User: The target is a Barstar (barnase inhibitor) domain-containing protein from Chitinimonas: MPLIRIEFVNVSQVEDFYEQLEGQLELDYEMGHSLDAVYDVLTDTEGTIELVWHDAGFSRVALGDWFLRVMDVLNIVSTERDDLTVTLD

The starting design is a nanobody: EVQLVESGGGVVQPGGSLRLSCAASGFTISRYAMHWVRQAPGKGPEWVSWINSKGNNTLYADSVKGRFTISRDNSKNTLYLQMNSLRPEDTALYYCARTNPNDYFQLIPILEKAYSSQGTLVTVSS

Co-folded model of the target and the binder:
């Protein structure tokens, strides 16, 4: 199975997240910029996903409640598949 | 029926410690990220901490970072908050919360959701 590493760096706006996620996935379509699209994309991706969020404390402050919501979405996906790991630095 | 029952609050002097518990029934916490929220007298609710379902990722409000530790014991269906170096401004009613499955597109549900909620009162006072 392929290994897919997704790294978020300097995420201070919601659009930074979507641009970085989309840029590191090799999609043959344009994903929506919504949390349900994040759920769909991550559940549909084949292979092992290693997701690393660098400076997560900075992002939490910058993004506020939205950051907690995306963390909850990542958690939901991680309960539905065994091959997604999330690391917060 | 989803229920969350908080306990472990009390009166403590500044610098003291308390450990809060949140016992869940009607669902298995192992499938959910969990939050601690508090509400000080005369103020709106304030998010305190978050822990993912596996327990290996945590987040804290800046006001409590380094002093509070969130943890979970999924085999006991229970969430914990260890509070050290308590300050008068930590005085509040403390609630645990689970994110409603249908609300992941809405504001964080720190206000109120499917939990049985009296909370547990922490008073930090000389």
């Amino acid at each position: 199975m392929p290994l897919i590493r997704i790294e978020f760096v300097n995420v201070s706006q919601v659009e930074d997240f979507y641009e970085q996620l989309e840029g590191q996935l090799e999609l043959d379509y344009e994903m929506g910029h919504s949390l349900d699209a994040v759920y769909d994309v991550l559940t549909d991706t084949e292979g092992t996903i290693e997701l690393v969020w660098h400076d997560a404390g900075f992002s939490r402050v910058a993004l506020g409640d939205w950051f907690l919501r995306v963390m909850d979405v990542l958690n939901i996906v991680s309960t539905e598949r065994d091959d997604l790991t999330v690391t917060l630095d | 029926e989803v229920q969350l029952v908080e306990s472990g609050g009390g009166v403590v002097q500044p610098g003291g410690s308390l450990r809060l518990s949140c016992a869940a029934s009607g669902f298995t916490i192992s499938r959910y990220a969990m939050h601690w929220v508090r509400q000080a007298p005369g103020k709106g609710p304030e998010w305190v901490s978050w822990i993912n379902s596996k327990g290996n990722n945590t987040l804290y409000a800046d006001s409590v970072k380094g002093r509070f530790t969130i943890s979970r014991d999924n085999s006991k269906n229970t969430l914990y908050l260890q509070m050290n170096s308590l300050r008068p401004e930590d005085t509040a009613l403390y609630y645990c919360a689970r994110t409603n499955p249908n609300d992941y597109f809405q504001l964080i549900p720190i206000l109120e959701k499917a939990y049985s909620s009296q909370g547990t009162l922490v008073t930090v006072s000389s």

How does it sit on the target?

Model: All structures and binding outcomes here are predictions from modeling, not measurements. Numbering is sequential along each chain, with no antibody scheme.

The nanobody covers a mostly helical surface. Its H35, W50 and T99 hydrogen-bond to the target's D72, and W50 also rests against target M71. Binder A33 lies against target N75, to which S53 hydrogen-bonds. Binder W47 and L59 cover the target's R60, F67, L68 and L88, while D62 forms a salt bridge with that arginine. Binder N57 reaches the target strand at V86 and L88. In the nanobody's long loop, Y104 meets target V73 and I76, and F105 meets target L35 and D36.

User: Call the best design so far the template. What happens with the binder changes W50P, N52D, S53F and Y104P?

Model: This step comes out far behind in the prediction. No reliable pose emerges, so the new contacts are unknown. Prolines replace the aromatic rings that cover target M71, V73 and I76, plausibly costing packing while straining the backbone.

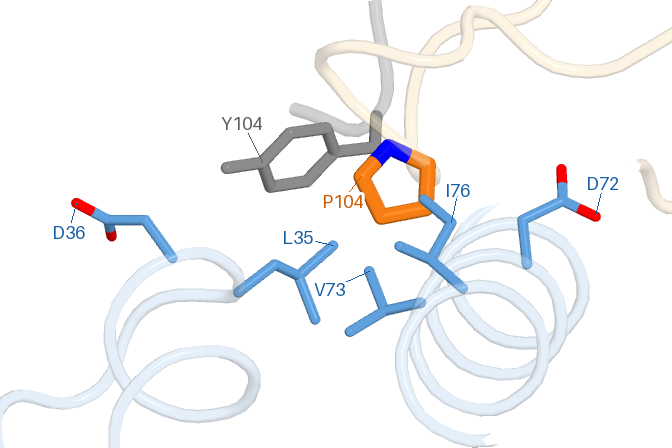
Y104P is laid onto the earlier pose near target V73 and I76, with the old side chain gray, the new one orange and target residues blue. These views use one predicted model apiece and draw its polar contacts as dashes; the text counts only contacts that most of the models share.

User: What about Y32E with A33N?

Model: The pair is computed to be strongly unfavorable, with no dependable placement. In the template, Y32 only grazes target N75 while A33 fits against it. Asparagine may crowd that spot, though Y32E could also contribute.

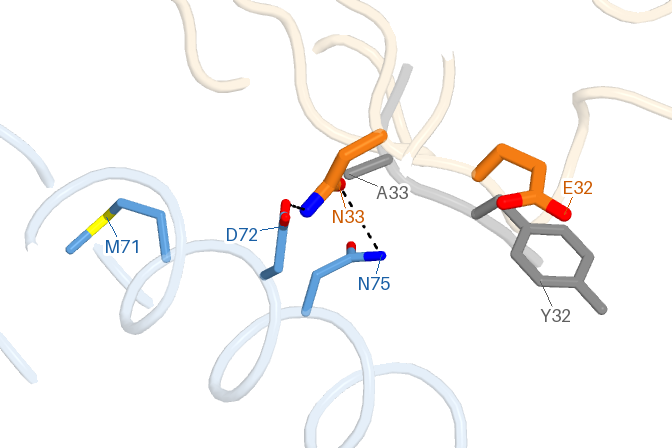
A33N and Y32E are shown with target M71, D72 and N75.

User: And S53W with L107F?

Model: This comes out ahead in the prediction, and both changes enter the template. W53 keeps the backbone hydrogen bond with target N75, gives up serine's other bond there and gains one to target S78. Its broad ring spreads over target N75, S78 and T79, covering helix surface beyond a serine's reach.

Where L107 only brushes target R69, F107 takes over target L35 from binder F105. Binder Y104 also gains target Y39. Added packing probably helps, but neither change is tested alone.

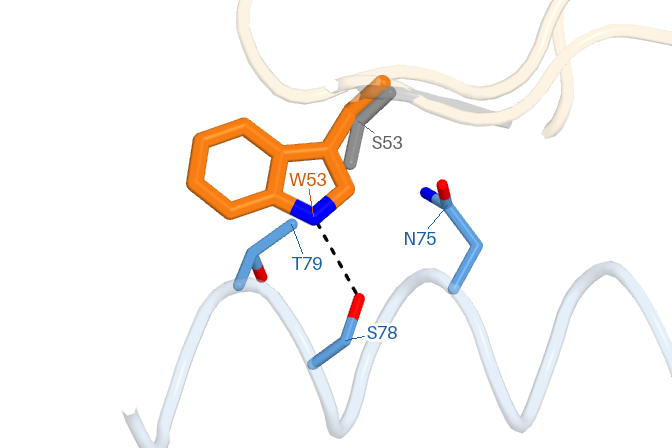
S53W is shown beside target N75, S78 and T79.

User: How do A33Y, W53Y, N57S and F107Y fare?

Model: They fall far behind the new template in the prediction, and the pose is uncertain. Tyrosine may be too bulky for alanine's place against target N75. The step also alters N57, which bonds to the backbone of target V86, and both newly added rings.

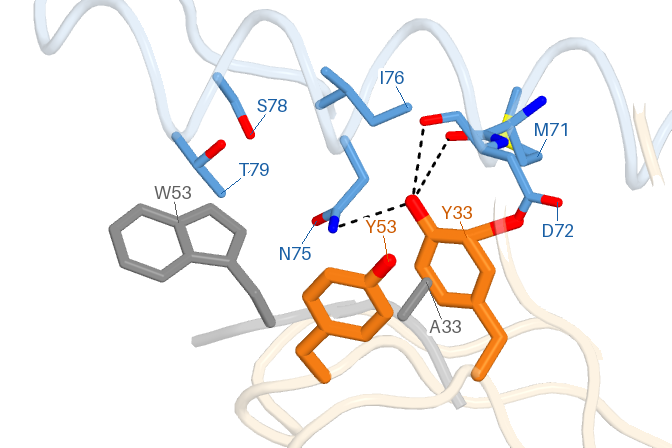
A33Y and W53Y appear with target D72, N75, S78 and T79.

User: What do R31K, W53S, I108P and K113Y do?

Model: Together they are computed to be unfavorable. K31 loses arginine's backbone hydrogen bond with target N75 and its packing against target T79, while S53 bonds only to target N75. P108 and Y113 gain hydrogen bonds with target R69, the former through backbone, but these apparently cannot make up for the lost coverage.

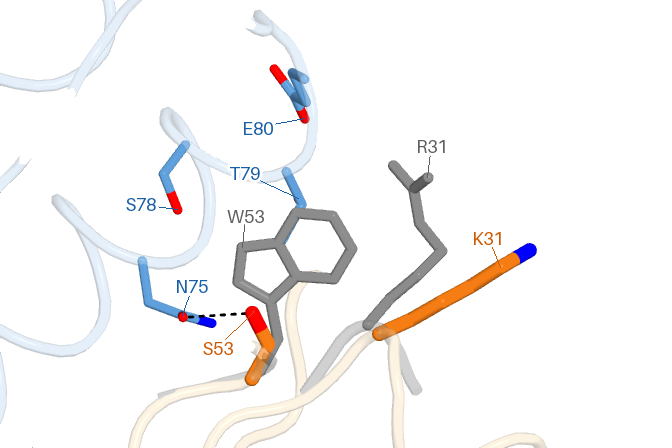
W53S and R31K appear with target N75, S78, T79 and E80.

User: Suppose the changes are R31Y, A33L, T99Q and I110L.

Model: The prediction puts that variant far behind, without a trustworthy pose. Longer side chains may not fit where A33 meets target N75 and T99 bonds to target D72. The template's contacts from R31 to target T79 and from I110 to target R69 are also at stake.

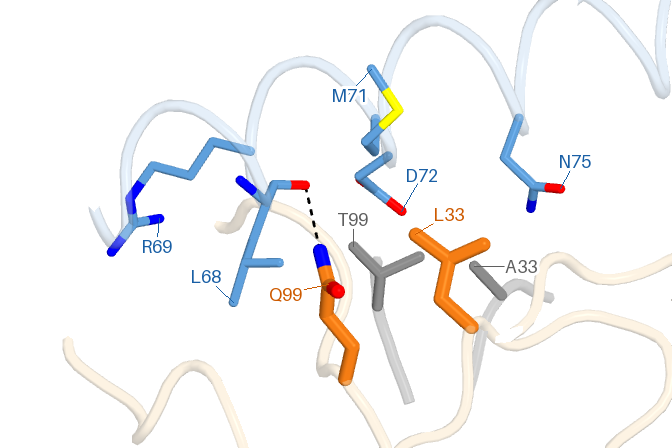
A33L and T99Q are drawn with target R69, D72 and N75.

User: What about W50S and I108D?

Model: They are computed to be highly unfavorable, and no clear pose results. I108 hardly reaches target R69, whereas W50 both covers target M71 and bonds to target D72. Losing the tryptophan therefore seems the likelier cause.

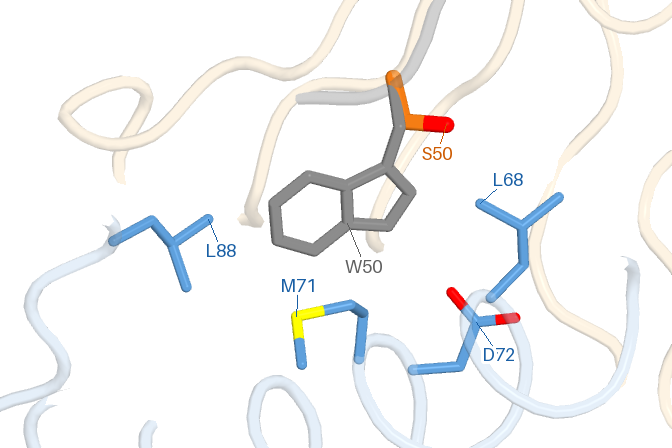
W50S is overlaid on the earlier pose near target M71 and D72.

User: And W50F with W53N?

Model: This step lands far behind in the prediction. F50 still touches target M71, but lacks the ring NH that donates a hydrogen bond to target D72. N53 stays against target N75 and T79 but loses S78. Binder R31, Y104 and F107 also lose their packing against target T79, Y39 and L35, respectively, suggesting a wider loosening.

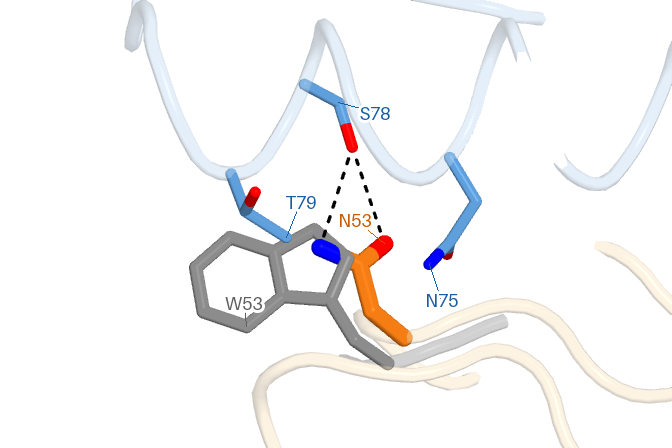
W53N is shown with target N75, S78 and T79.

User: What follows from R31K, W50S, W53S and Y104L?

Model: The combination is computed to be unfavorable, and the nanobody sits differently. K31 has no steady partner, S50 meets target F58, and S53 bonds to target D55. L104 lies against target A56, F67 and L88, with a backbone hydrogen bond to target R60. Removing both tryptophans may release the hold around target D72 and N75.

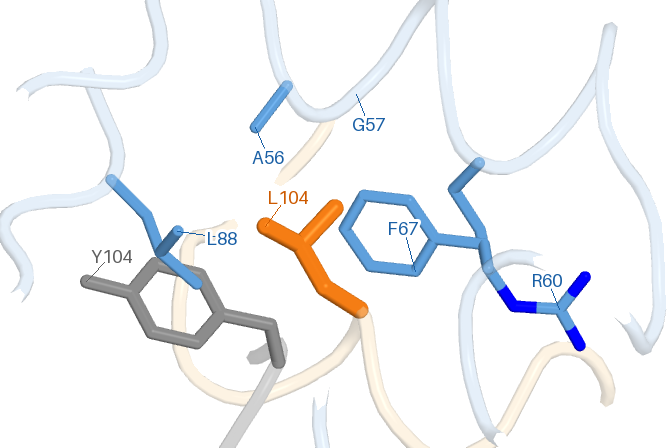
Y104L appears near target A56, R60, F67 and L88, with the old binder laid onto the new pose.

User: How about R31A, H35F, N52A and L59Y?

Model: These come out far behind in the prediction, leaving the placement unresolved. Phenylalanine cannot reproduce the hydrogen bond from H35 to target D72, and tyrosine may fit less well than L59 against target F67 and L88. Shortening R31 could matter too.

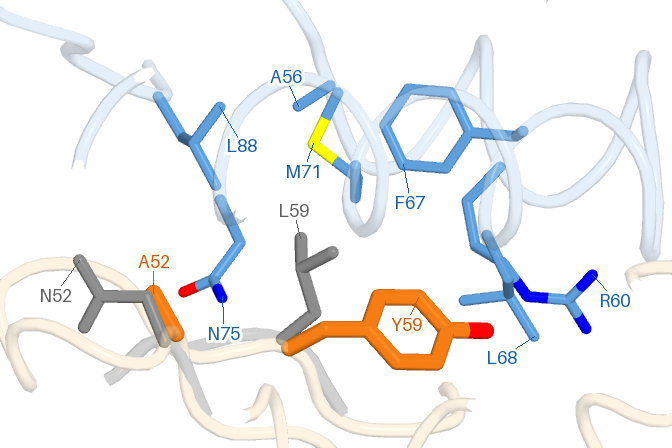
L59Y and N52A are overlaid on the earlier pose near target F67, N75 and L88.

User: What happens with N57I, Y104A, F105M and I108N?

Model: This step is computed to be favorable, and all four changes join the template. I57 trades a hydrogen bond to the backbone of target V86 for nonpolar packing against target V86 and L88. A104 keeps only target I76, but flexible M105 retains target D36 and adds L35 and V73, which binder positions 107 and 104 give up. N108 bonds to target D65, where isoleucine only skims target R69. A closer match to the hydrophobic patches and the new bond may both contribute.

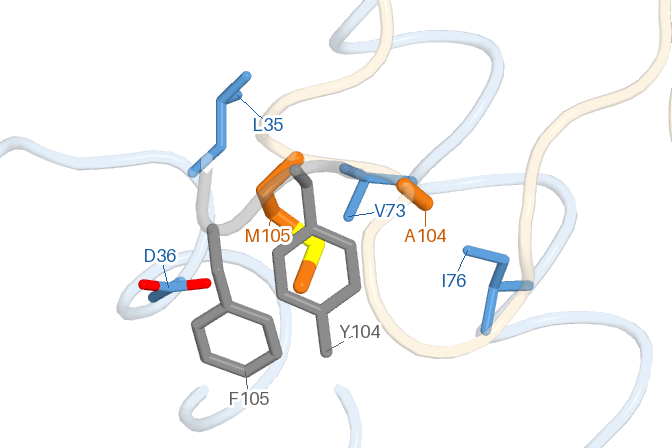
F105M and Y104A appear near target L35, D36, V73 and I76, with the old binder laid onto the new pose.

User: What do R31P and W53V do to that template?

Model: They put it far behind in the prediction, with no credible pose. R31 and W53 both lean on target T79. Valine probably cannot span tryptophan's patch, and its side chain cannot hydrogen-bond to target S78, while proline may distort its own loop.

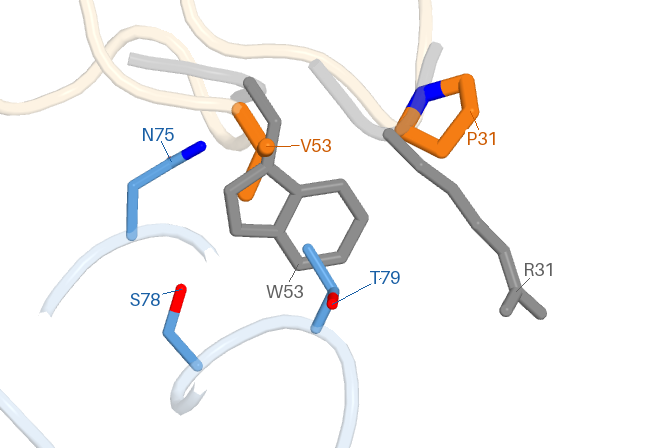
W53V and R31P are drawn beside target N75, S78 and T79.

User: And R31S with W53S?

Model: That pair is computed to be unfavorable. S53 hydrogen-bonds to target N75, but the ring's contacts with target S78 and T79 vanish, and S31 scarcely reaches that threonine. Coverage here seems worth more than extra bonding to the asparagine.

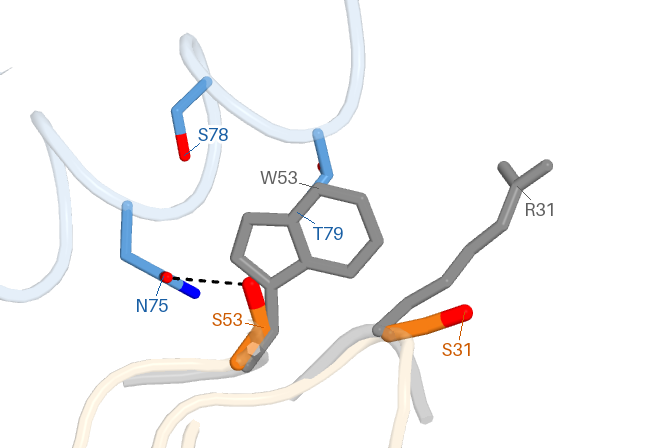
W53S and R31S are shown with target N75, S78 and T79.

User: How does L59Y with F107L compare?

Model: It comes out far behind in the prediction. Y59 keeps target F67 and L88, adds target R60 and bonds to the backbone of target G57. L107, replacing a ring that makes little contact, gains a backbone hydrogen bond with target R69, as does N108. However, binder D62 loses its salt bridge to target R60, and A104 and M105 lose target I76 and V73, respectively. Those losses may outweigh the gains.

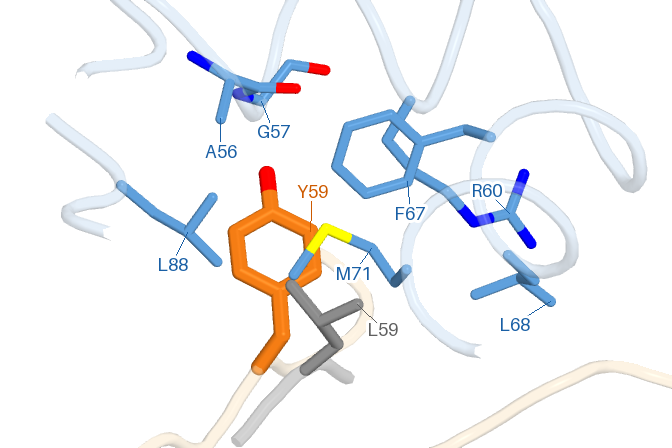
L59Y is drawn among target G57, R60, F67 and L88.

User: What about H35S and W50H?

Model: The computed effect is strongly unfavorable, and the binder finds no convincing position. Both original residues bond to target D72. Their replacements can form hydrogen bonds but may be too short here, and histidine offers target M71 less surface.

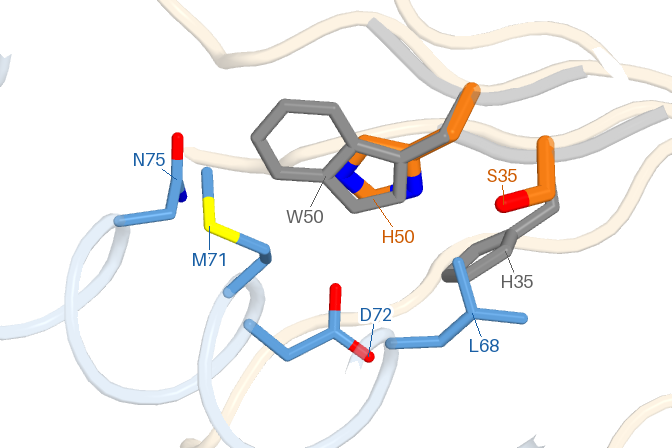
W50H and H35S are overlaid on the earlier pose near target L68, M71 and D72.

User: And A33L with I57A?

Model: The prediction leaves this pair far behind, with no reliable arrangement. Leucine may crowd target N75, while alanine removes most of the side chain that covers target V86 and L88.

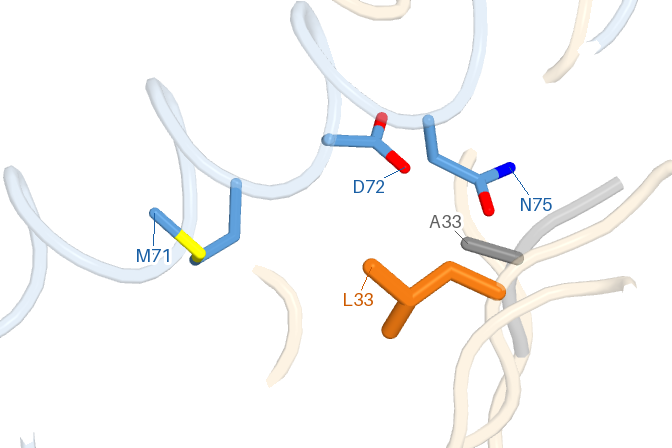
A33L appears beside target M71, D72 and N75.

User: What comes of A33E, N52S, A104L and M105N?

Model: They are computed to be very unfavorable, and the pose is too uncertain to show why. Glutamate adds bulk and charge beside target N75, which N52 only grazes. Leucine adds bulk by target I76, and asparagine probably suits target L35 and V73 less than methionine does.

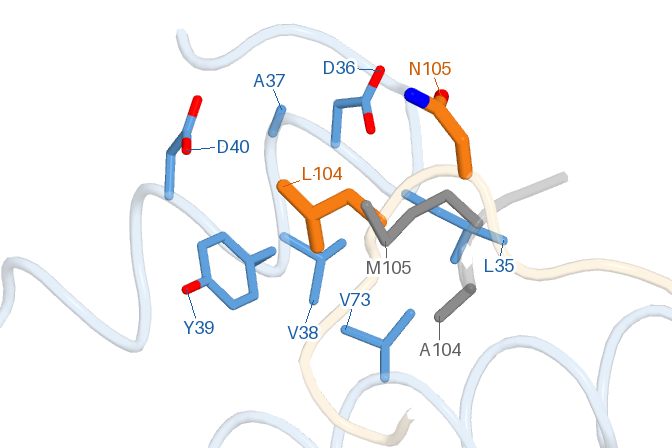
M105N and A104L are overlaid on the earlier pose near target L35, D36, Y39 and V73.

User: Which design is best overall?

Model: The template carrying S53W, N57I, Y104A, F105M, L107F and I108N, which comes out far ahead of the start in the prediction: EVQLVESGGGVVQPGGSLRLSCAASGFTISRYAMHWVRQAPGKGPEWVSWINWKGNITLYADSVKGRFTISRDNSKNTLYLQMNSLRPEDTALYYCARTNPNDAMQFNPILEKAYSSQGTLVTVSS

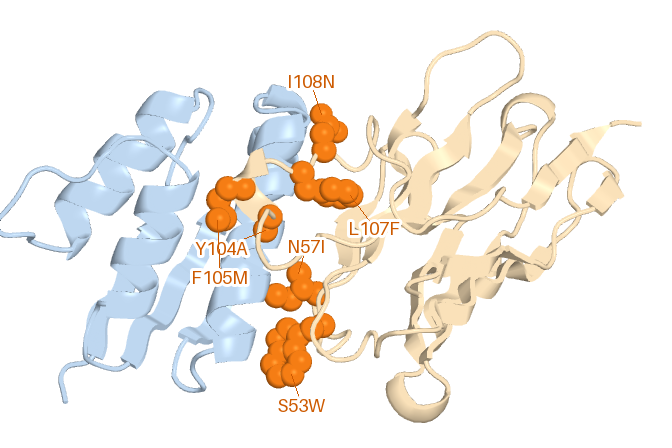
The whole final complex shows the target in pale blue and the binder in pale orange, with side chains that differ from the start as orange spheres.

User: What does this target want from a binder?

Model: The predictions favor hydrogen-bond donors around target D72, supplied by binder H35, W50 and T99, with W50 also covering target M71. Further along that helix, they favor a small alanine at binder position 33 against target N75, and a broad tryptophan at 53 across target N75, S78 and T79, with binder R31 alongside.

Nonpolar side chains suit the flanking patches: binder I57 and L59 on target V86, L88 and F67, W47 on target L68, and A104 and M105 on target I76, V73 and L35. Polar links run from binder D62 to target R60 and from binder N108 to target D65.

The predictions argue against enlarging binder A33, replacing H35, W50 or W53, or putting tyrosine at 59. Every step combines changes, so these preferences for single positions remain inferences.